User: The target is nitrogen regulatory protein P-II: MIQKVEAIIRTEKLDIVINNLNEINCNGITVVDVKGHGNQMGLTEKYRGNTYKIDLIPKIKLEIITEDTKVDEIIQVIRDSAYTGAIGDGKIFISEVEEVIRIRTGEKGIDAI

The starting antibody Fv, numbered sequentially along each chain, is: VH: QVQLQESGPGLVKPSETLSLTCTVSGFSLSNNWGHWVRQAPGKGLEWLGVIIHGGKTHYNTPFTSRLTISVDTSKNQFSLKLSSVTAADTAVYYCARSYPLSIDHWGQGTLVTVSS VL: EIVLTQSPDFQSVTPKEKVTITCRASQSVEVALHWYQQKPDQSPKLLIKHVSVLESGIPSRFSGSGSGTDFTLTINSLEAEDAATYYCQQRLQRPWTFGQGTKLEIK

The two are predicted to dock like this:
Amino acid sequence: MIQKVEAIIRTEKLDIVINNLNEINCNGITVVDVKGHGNQMGLTEKYRGNTYKIDLIPKIKLEIITEDTKVDEIIQVIRDSAYTGAIGDGKIFISEVEEVIRIRTGEKGIDAI
Amino acid sequence: QVQLQESGPGLVKPSETLSLTCTVSGFSLSNNWGHWVRQAPGKGLEWLGVIIHGGKTHYNTPFTSRLTISVDTSKNQFSLKLSSVTAADTAVYYCARSYPLSIDHWGQGTLVTVSS
Amino acid sequence: EIVLTQSPDFQSVTPKEKVTITCRASQSVEVALHWYQQKPDQSPKLLIKHVSVLESGIPSRFSGSGSGTDFTLTINSLEAEDAATYYCQQRLQRPWTFGQGTKLEIK
Repeated sequence: MIQKVEAIIRTEKLDIVINNLNEINCNGITVVDVKGHGNQMGLTEKYRGNTYKIDLIPKIKLEIITEDTKVDEIIQVIRDSAYTGAIGDGKIFISEVEEVIRIRTGEKGIDAI
Repeated sequence: QVQLQESGPGLVKPSETLSLTCTVSGFSLSNNWGHWVRQAPGKGLEWLGVIIHGGKTHYNTPFTSRLTISVDTSKNQFSLKLSSVTAADTAVYYCARSYPLSIDHWGQGTLVTVSS
Repeated sequence: EIVLTQSPDFQSVTPKEKVTITCRASQSVEVALHWYQQKPDQSPKLLIKHVSVLESGIPSRFSGSGSGTDFTLTINSLEAEDAATYYCQQRLQRPWTFGQGTKLEIK
């Protein structure tokens, strides 16, 4: 069964996460620059009676397509590598992928990964 | 339940090769990292090296010329060979697992004495 | 390689007291630092991971703090069974390294 792992992480954690994923032979990683709306209590302040809007914060999204048997290890590497303990460490999403097709060859499923 | 157990000779002559085997259960060596750590009598812990994903190894710098770590996934075992031993290699040798970046389970340790 | 220096090397302690052990890294290890407890004639035991996250089954009198280069293990009301050697360990980069150890003995 083919799965998609998506991880939203802090921008400064990209290098350590990628390096540790490479150690487990997880090399097919897509990186996307994103912006997230989260709890901005530390960036929210009142000044002269006004409340400031919470802005979007730059984050990194990682996208990984893999076999279900590899998903748990990938999740734990991302968690261990991206962890600070503070609010804003991010989230990991797991979804099932119906089909993967290699554009060049037409290979399908696990062979296209 | 995760378990690791070291086995091998407790006595090795100088200049020979120290050889140990770690037998594991409760996890797969294809998805976990296997470590060797030693502790000389009365001293601290010294990380020797790791084997990852069926063969990728990293060794601590002083051991790169003498140390080989290998794995046999069909037997759930990984092994240590340390060549050209001296009395300085006398220690308790531990095998351990990380999952993947935290060493969370250790074997009981085996004392290896290097002596004539 | 990243050198971890613990203080003190040895401490004779009285039960019920607060005990503090420090670990200093030669360069930043961020929060990639773990603490191990080793009782006499036993294997090391993972005590705290990621600086401050207690491993399952570890008493709440143990706590950890710090980030970057300076880290602290605290035992809040020492018990007799806490007599052991404590090691910090970094896993940010290879080779993975341990501190030299801090031995706690009961007075």

Advisor: The structures and binding effects here are model predictions, so experiments might show something different.

User: What does VH Tyr99→Val do?

Advisor: VH Tyr99, in CDR-H3, rests against target Gln76. With valine, predicted binding is reduced, and the starting sequence remains the working design. The variant cannot be placed reliably on the target, so its contacts are unknown. Valine may be too short to cover the helix surface that the ring reaches.

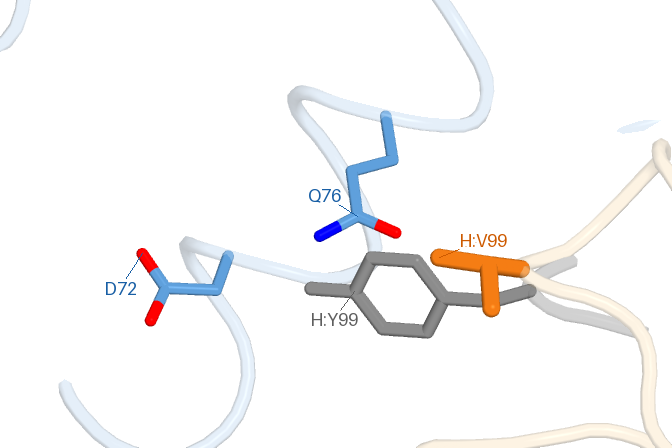
VH Tyr99→Val near target Asp72 and Gln76, with the old side chain gray, the new one orange and target residues blue. Here and below, any dashes link polar atoms that lie close in one sampled model; the text goes by what most predictions agree on, which may be fewer bonds.

User: What about VH Asn31→Ser?

Advisor: This CDR-H1 asparagine only grazes target Thr69 and Glu73. Predicted binding is essentially unchanged, and the change is not kept. Serine still brushes Glu73, while VH His53 loses its contact with target Ile24. The position seems too peripheral to matter much.

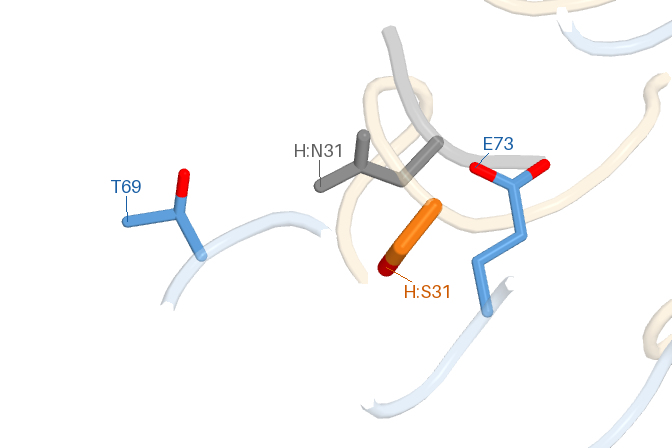
VH Asn31→Ser beside target Thr69 and Glu73.

User: And VH His58→Ser?

Advisor: VH His58, in CDR-H2, hydrogen bonds to target Glu23. The serine design underperforms in silico, so histidine stays. No dependable model of the complex emerges, but a side chain as short as serine probably cannot reach that carboxylate.

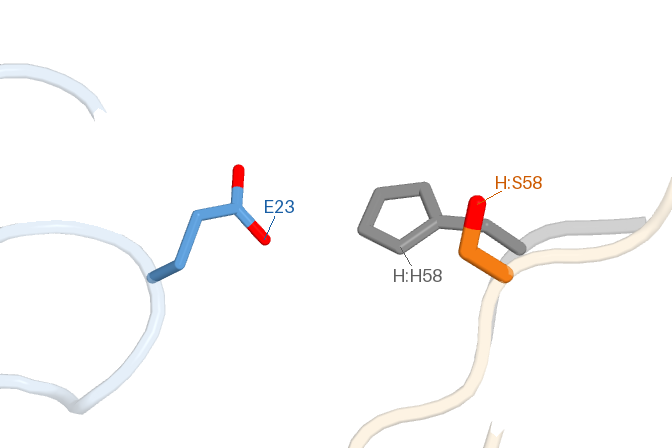
VH His58→Ser with target Glu23.

User: How does VH His53→Ser fare?

Advisor: VH His53, also in CDR-H2, lies against target Ile24. Predicted binding is improved, and this becomes the working design. Serine forms a hydrogen bond to target Glu73, although VH Trp33 stops packing against target Glu23. A small hydroxyl donor likely suits the nearby acid better than the bulkier ring does.

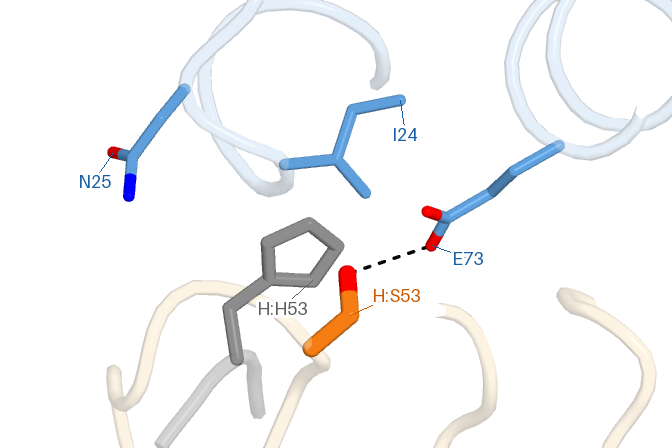
VH His53→Ser among target Ile24, Asn25 and Glu73.

User: What happens next door, with VH Gly54→Val?

Advisor: The glycine backbone hydrogen bonds to target Asn25. Valine outperforms it in silico and is carried forward. The new side chain packs against target Ile24 and Asn25, and VH Lys56 gains hydrogen bonds to target Asn25 and the Glu23 backbone. Added nonpolar contact plausibly settles the loop against the end of this target helix.

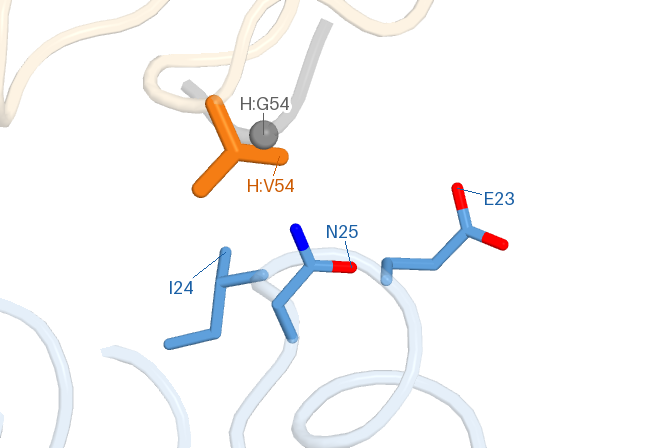
VH Gly54→Val near target Glu23, Ile24 and Asn25.

User: What is the effect of VH Pro100→Gly?

Advisor: This CDR-H3 proline sits against target Gln76 and Val77. Predicted binding is sharply reduced, and the working design keeps proline. Glycine only skims target Gln76, Val77 and Asp80, and VL Val31 loses contact with target Thr84. In this setting, nothing appears to make up for the lost packing and loop stiffness.

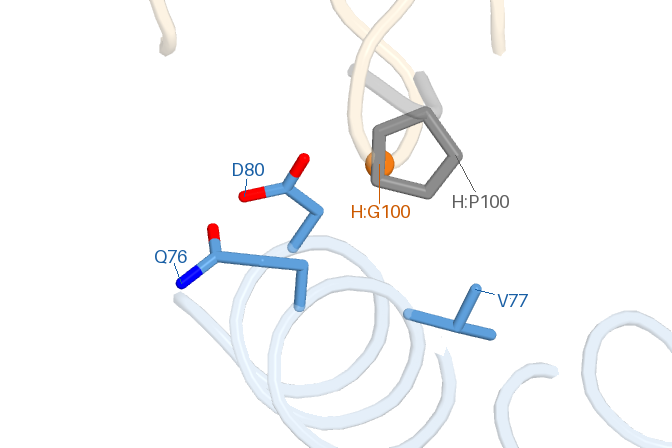
VH Pro100→Gly facing target Gln76, Val77 and Asp80.

User: On the other chain, what does VL Val31→Tyr do?

Advisor: VL Val31, in CDR-L1, touches both Tyr83 and Thr84 in a target loop. Tyrosine underperforms in silico and is dropped. It keeps the Thr84 contact but loses Tyr83, which suggests that a compact side chain fits beside the target's ring more easily than a second ring does.

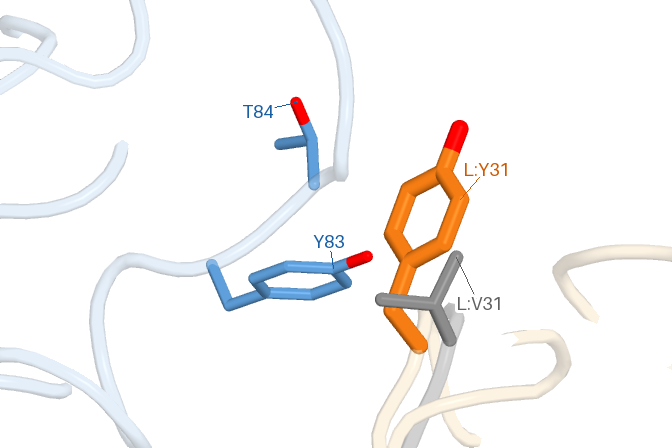
VL Val31→Tyr beside target Tyr83 and Thr84.

User: How about VH Ile52→Thr?

Advisor: This CDR-H2 isoleucine makes only faint contact with target Glu23 and Ile24. With threonine, predicted binding is improved, and the change joins the working design. Threonine hydrogen bonds to the Glu23 backbone, and VH Trp33, Lys56 and His58 all gain packing against that residue. Two hydrogen bonds disappear, from VH Lys56 to the same backbone and from VH Tyr99 to target Asp72. A closer fit around Glu23 probably outweighs them.

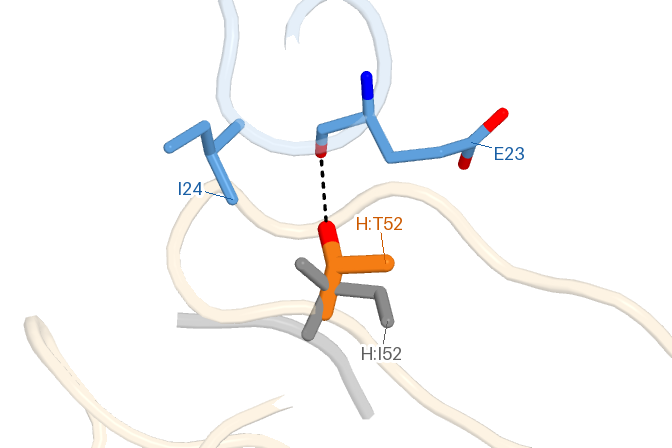
VH Ile52→Thr next to target Glu23 and Ile24.

User: What does VH Tyr99→Phe give?

Advisor: The tyrosine still leans on target Gln76. Predicted binding stays about level, so the working design is left as it is. Phenylalanine lies across target Asp72, Glu73 and Gln76. Taken with the valine result, this suggests that the ring matters and the hydroxyl is dispensable.

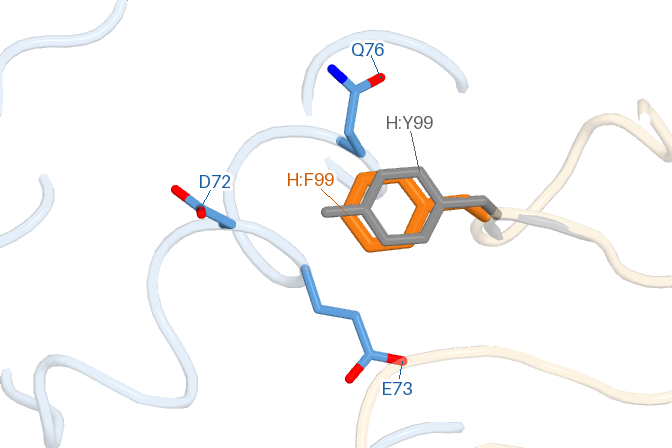
VH Tyr99→Phe with target Asp72, Glu73 and Gln76.

User: And VL His50→Tyr?

Advisor: VL His50, in CDR-L2, contacts target Tyr83. Predicted binding is reduced, so histidine is retained. Tyrosine packs against target Asp80 and Tyr83 and hydrogen bonds to the Asp80 backbone, but VL Arg91 loses its own bond to that backbone. The larger ring may be displacing a more useful partner.

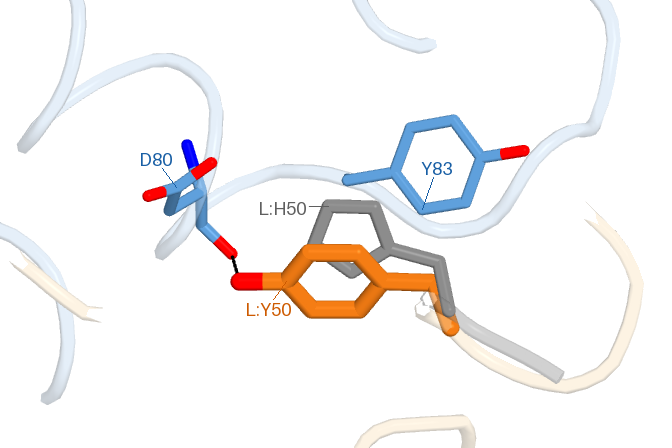
VL His50→Tyr near target Asp80 and Tyr83.

User: What follows from VL Glu30→Asn?

Advisor: This CDR-L1 glutamate forms a salt bridge with target Lys13. The design underperforms badly in silico and is set aside. Its placement is too uncertain to read contacts from, but asparagine is shorter and uncharged, so losing the charge pair is the likely cause.

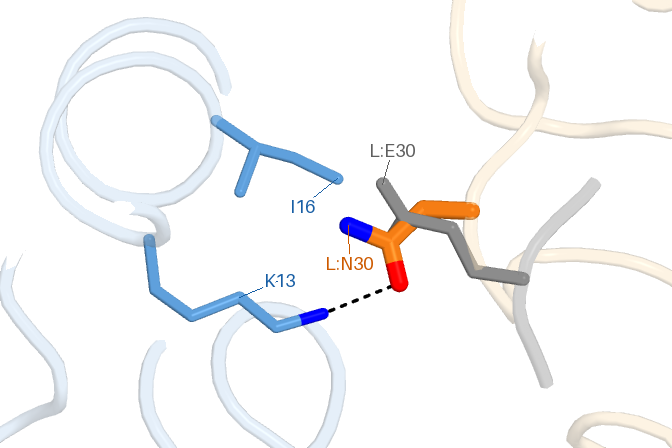
VL Glu30→Asn beside target Lys13 and Ile16.

User: How does VH Thr52→Ser compare?

Advisor: VH Thr52 hydrogen bonds to the backbone of target Glu23. Predicted binding is reduced with serine, and threonine stays. Serine makes the same bond, so the contacts do not explain the difference. Threonine's methyl group might help hold the hydroxyl in position.

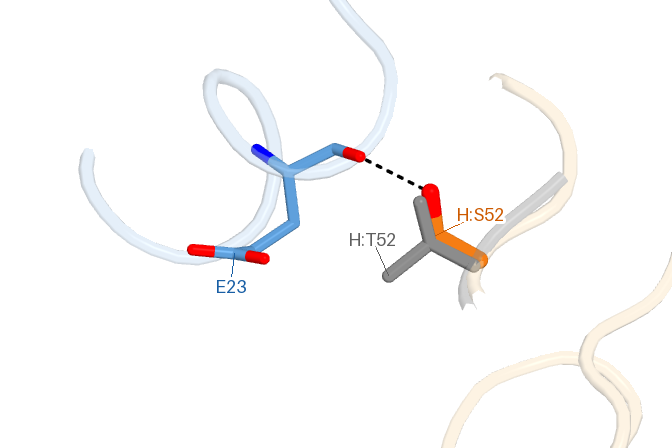
VH Thr52→Ser with target Glu23.

User: What does VH Pro100→Gly do in the current working design?

Advisor: Proline again rests on target Gln76 and Val77. This time glycine outperforms it in silico and is adopted. Its own contacts with target Gln76, Val77 and Asp80 remain slight, but the backbone of neighboring VH Leu101 gains a hydrogen bond to Asp80. Glycine's flexibility may pay off only when that bond forms. The sole sequence difference from the earlier attempt is VH Ile52→Thr, so a change in one loop can reverse a predicted effect in another.

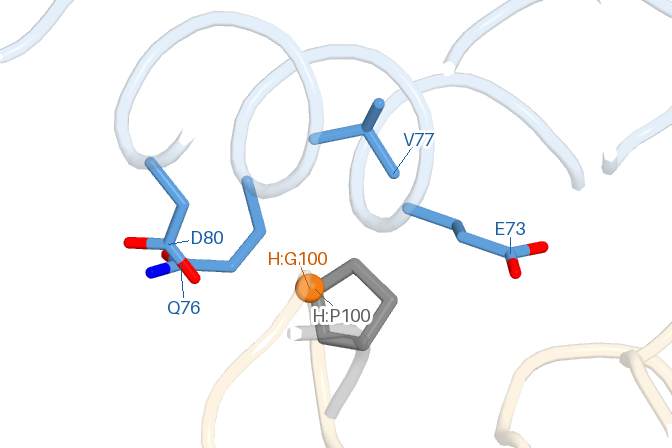
VH Pro100→Gly near target Glu73, Gln76, Val77 and Asp80.

User: What about VH Asn31→Ser + VH Asn32→Arg + VH Tyr99→Phe?

Advisor: In CDR-H1, VH Asn31 grazes target Thr69, Lys70 and Glu73, and VH Asn32 just reaches Glu73. VH Tyr99 lies against target Gln76. Predicted binding is improved, and all three changes are carried forward. Serine brushes Glu73, arginine forms a salt bridge with target Asp72, and phenylalanine covers Asp72, Glu73 and Gln76. The new charge pair is a plausible reason, since the other two changes are neutral alone in earlier designs. Arginine is not tested by itself, however, so the credit belongs to the combination.

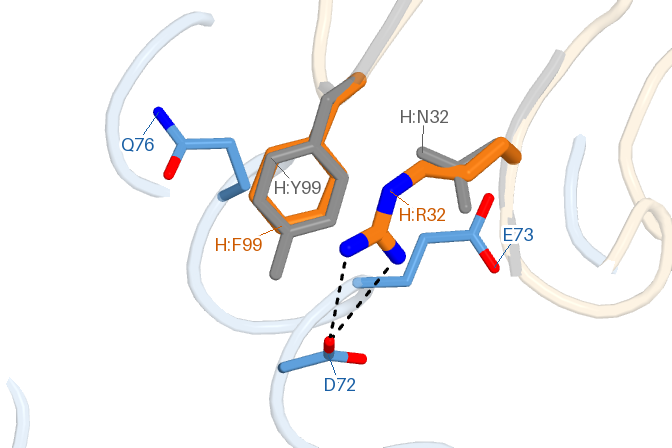
VH Tyr99→Phe + VH Asn32→Arg with target Asp72, Glu73 and Gln76.

User: What happens with VH Ser53→Tyr?

Advisor: The serine hydrogen bonds to target Glu73. Predicted binding is greatly reduced, so serine remains. Tyrosine instead packs against target Ile24 and bonds to its backbone, while VH Trp33 loses a hydrogen bond to Glu73 and VH Val54 loses its Ile24 contact. As with histidine, a ring here seems to favor Ile24 at the expense of a more valuable link to Glu73.

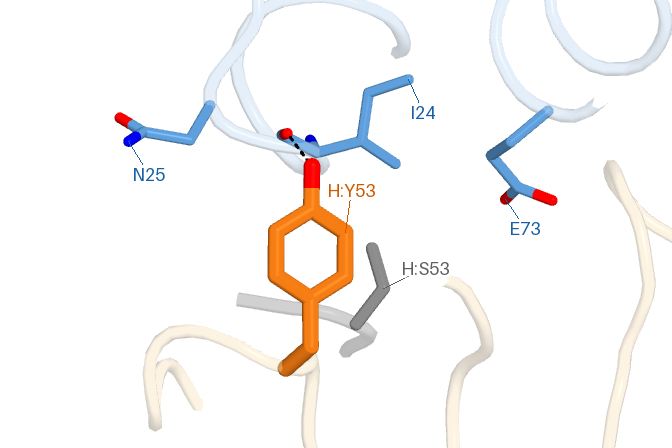
VH Ser53→Tyr among target Ile24, Asn25 and Glu73.

User: And VH Leu101→Val?

Advisor: This CDR-H3 leucine touches target Asn20 and Asp80, and its backbone bonds to Asp80. Valine underperforms in silico and is not adopted. It keeps both Asp80 interactions, and VH Ser102 adds a hydrogen bond there, but the Asn20 contact goes, as does the salt bridge from VH Arg32 to target Asp72. Valine is probably too short to span the two target helices.

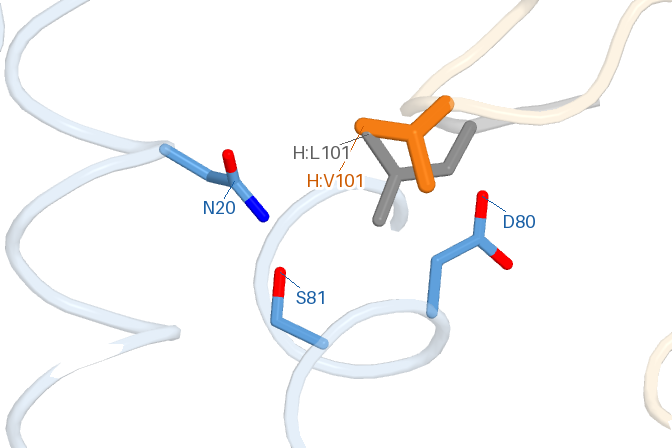
VH Leu101→Val near target Asn20, Asp80 and Ser81.

User: How does VH Gly100→Asn fare?

Advisor: The glycine has only glancing contact with target Gln76, Val77 and Asp80. Asparagine underperforms by a wide margin in silico, so glycine stays. The new side chain meets Gln76, but VH Phe99 loses contact with target Glu73. Asparagine may disfavor the loop shape that glycine allows, without supplying proline's nonpolar packing.

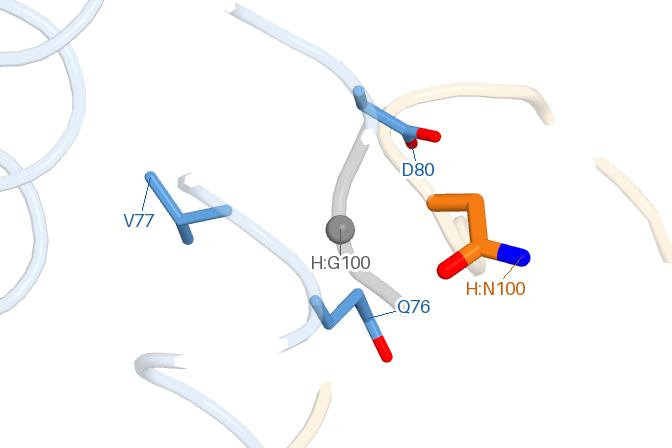
VH Gly100→Asn facing target Gln76, Val77 and Asp80.

User: What does VH Leu101→Arg do?

Advisor: Leucine spans target Asn20 and Asp80, with its backbone bonded to the latter. Predicted binding is strongly reduced, and leucine is kept. Arginine preserves the Asp80 contacts but forms no salt bridge and loses Asn20. VL His50 and VL Arg91 also lose their hydrogen bonds to Asp80. The long, charged side chain likely disturbs an acid that already has partners.

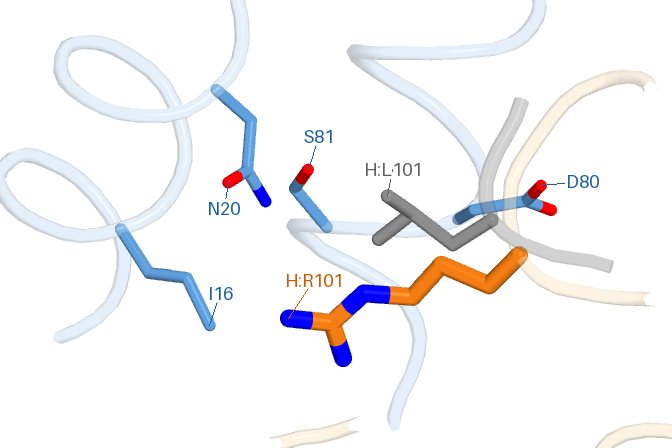
VH Leu101→Arg with target Ile16, Asn20, Asp80 and Ser81.

User: Which design is best overall?

Advisor: The last working design, which far outperforms the start in silico and has a confidently modelled interface. It carries VH Asn31→Ser + Asn32→Arg + Ile52→Thr + His53→Ser + Gly54→Val + Tyr99→Phe + Pro100→Gly, with VL unchanged.

Its sequence is: VH: QVQLQESGPGLVKPSETLSLTCTVSGFSLSSRWGHWVRQAPGKGLEWLGVITSVGKTHYNTPFTSRLTISVDTSKNQFSLKLSSVTAADTAVYYCARSFGLSIDHWGQGTLVTVSS VL: EIVLTQSPDFQSVTPKEKVTITCRASQSVEVALHWYQQKPDQSPKLLIKHVSVLESGIPSRFSGSGSGTDFTLTINSLEAEDAATYYCQQRLQRPWTFGQGTKLEIK

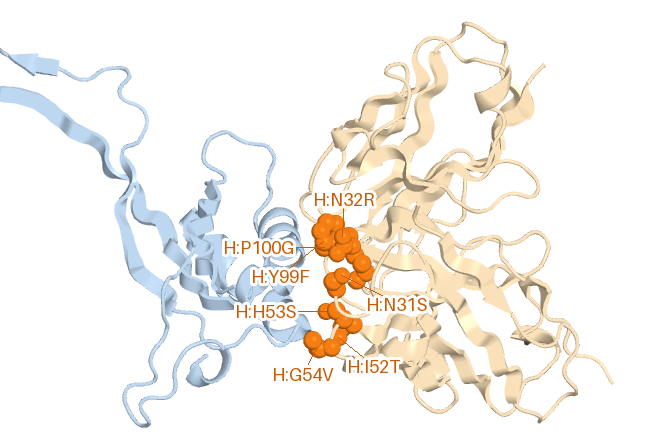
The whole final complex, with the target pale blue, the binder pale orange and side chains that differ from the start as orange spheres.

User: What does this target want from a binder?

Advisor: The predictions favor well-fitted partners for its exposed charges. Around target Glu23, Ile24 and Asn25, that means threonine at VH 52 and histidine at VH 58 for hydrogen bonds, and valine at VH 54 for packing. VH Trp33, VH Lys56 and VL Arg94 also engage Glu23 in the model, though none is varied.

Along target Asp72, Glu73 and Gln76, they favor a small hydroxyl at VH 53 and an aromatic ring at VH 99, possibly helped by arginine at VH 32. Leucine at VH 101 links target Asn20 and Asp80, with VL His50 and VL Arg91 also bonding to Asp80. Glycine at VH 100 is preferred to proline only with VH Thr52 present. VL 30 does better with an acid facing target Lys13, and VL 31 with a compact nonpolar group against target Tyr83 and Thr84.

The predictions disfavor shortening VH 52, 58, 99 or 101 from those choices, placing tyrosine at VH 53, VL 31 or VL 50, and using asparagine at VH 100 or arginine at VH 101. Several of these make a new contact while costing a neighbor its own, so each change needs judging across the whole interface.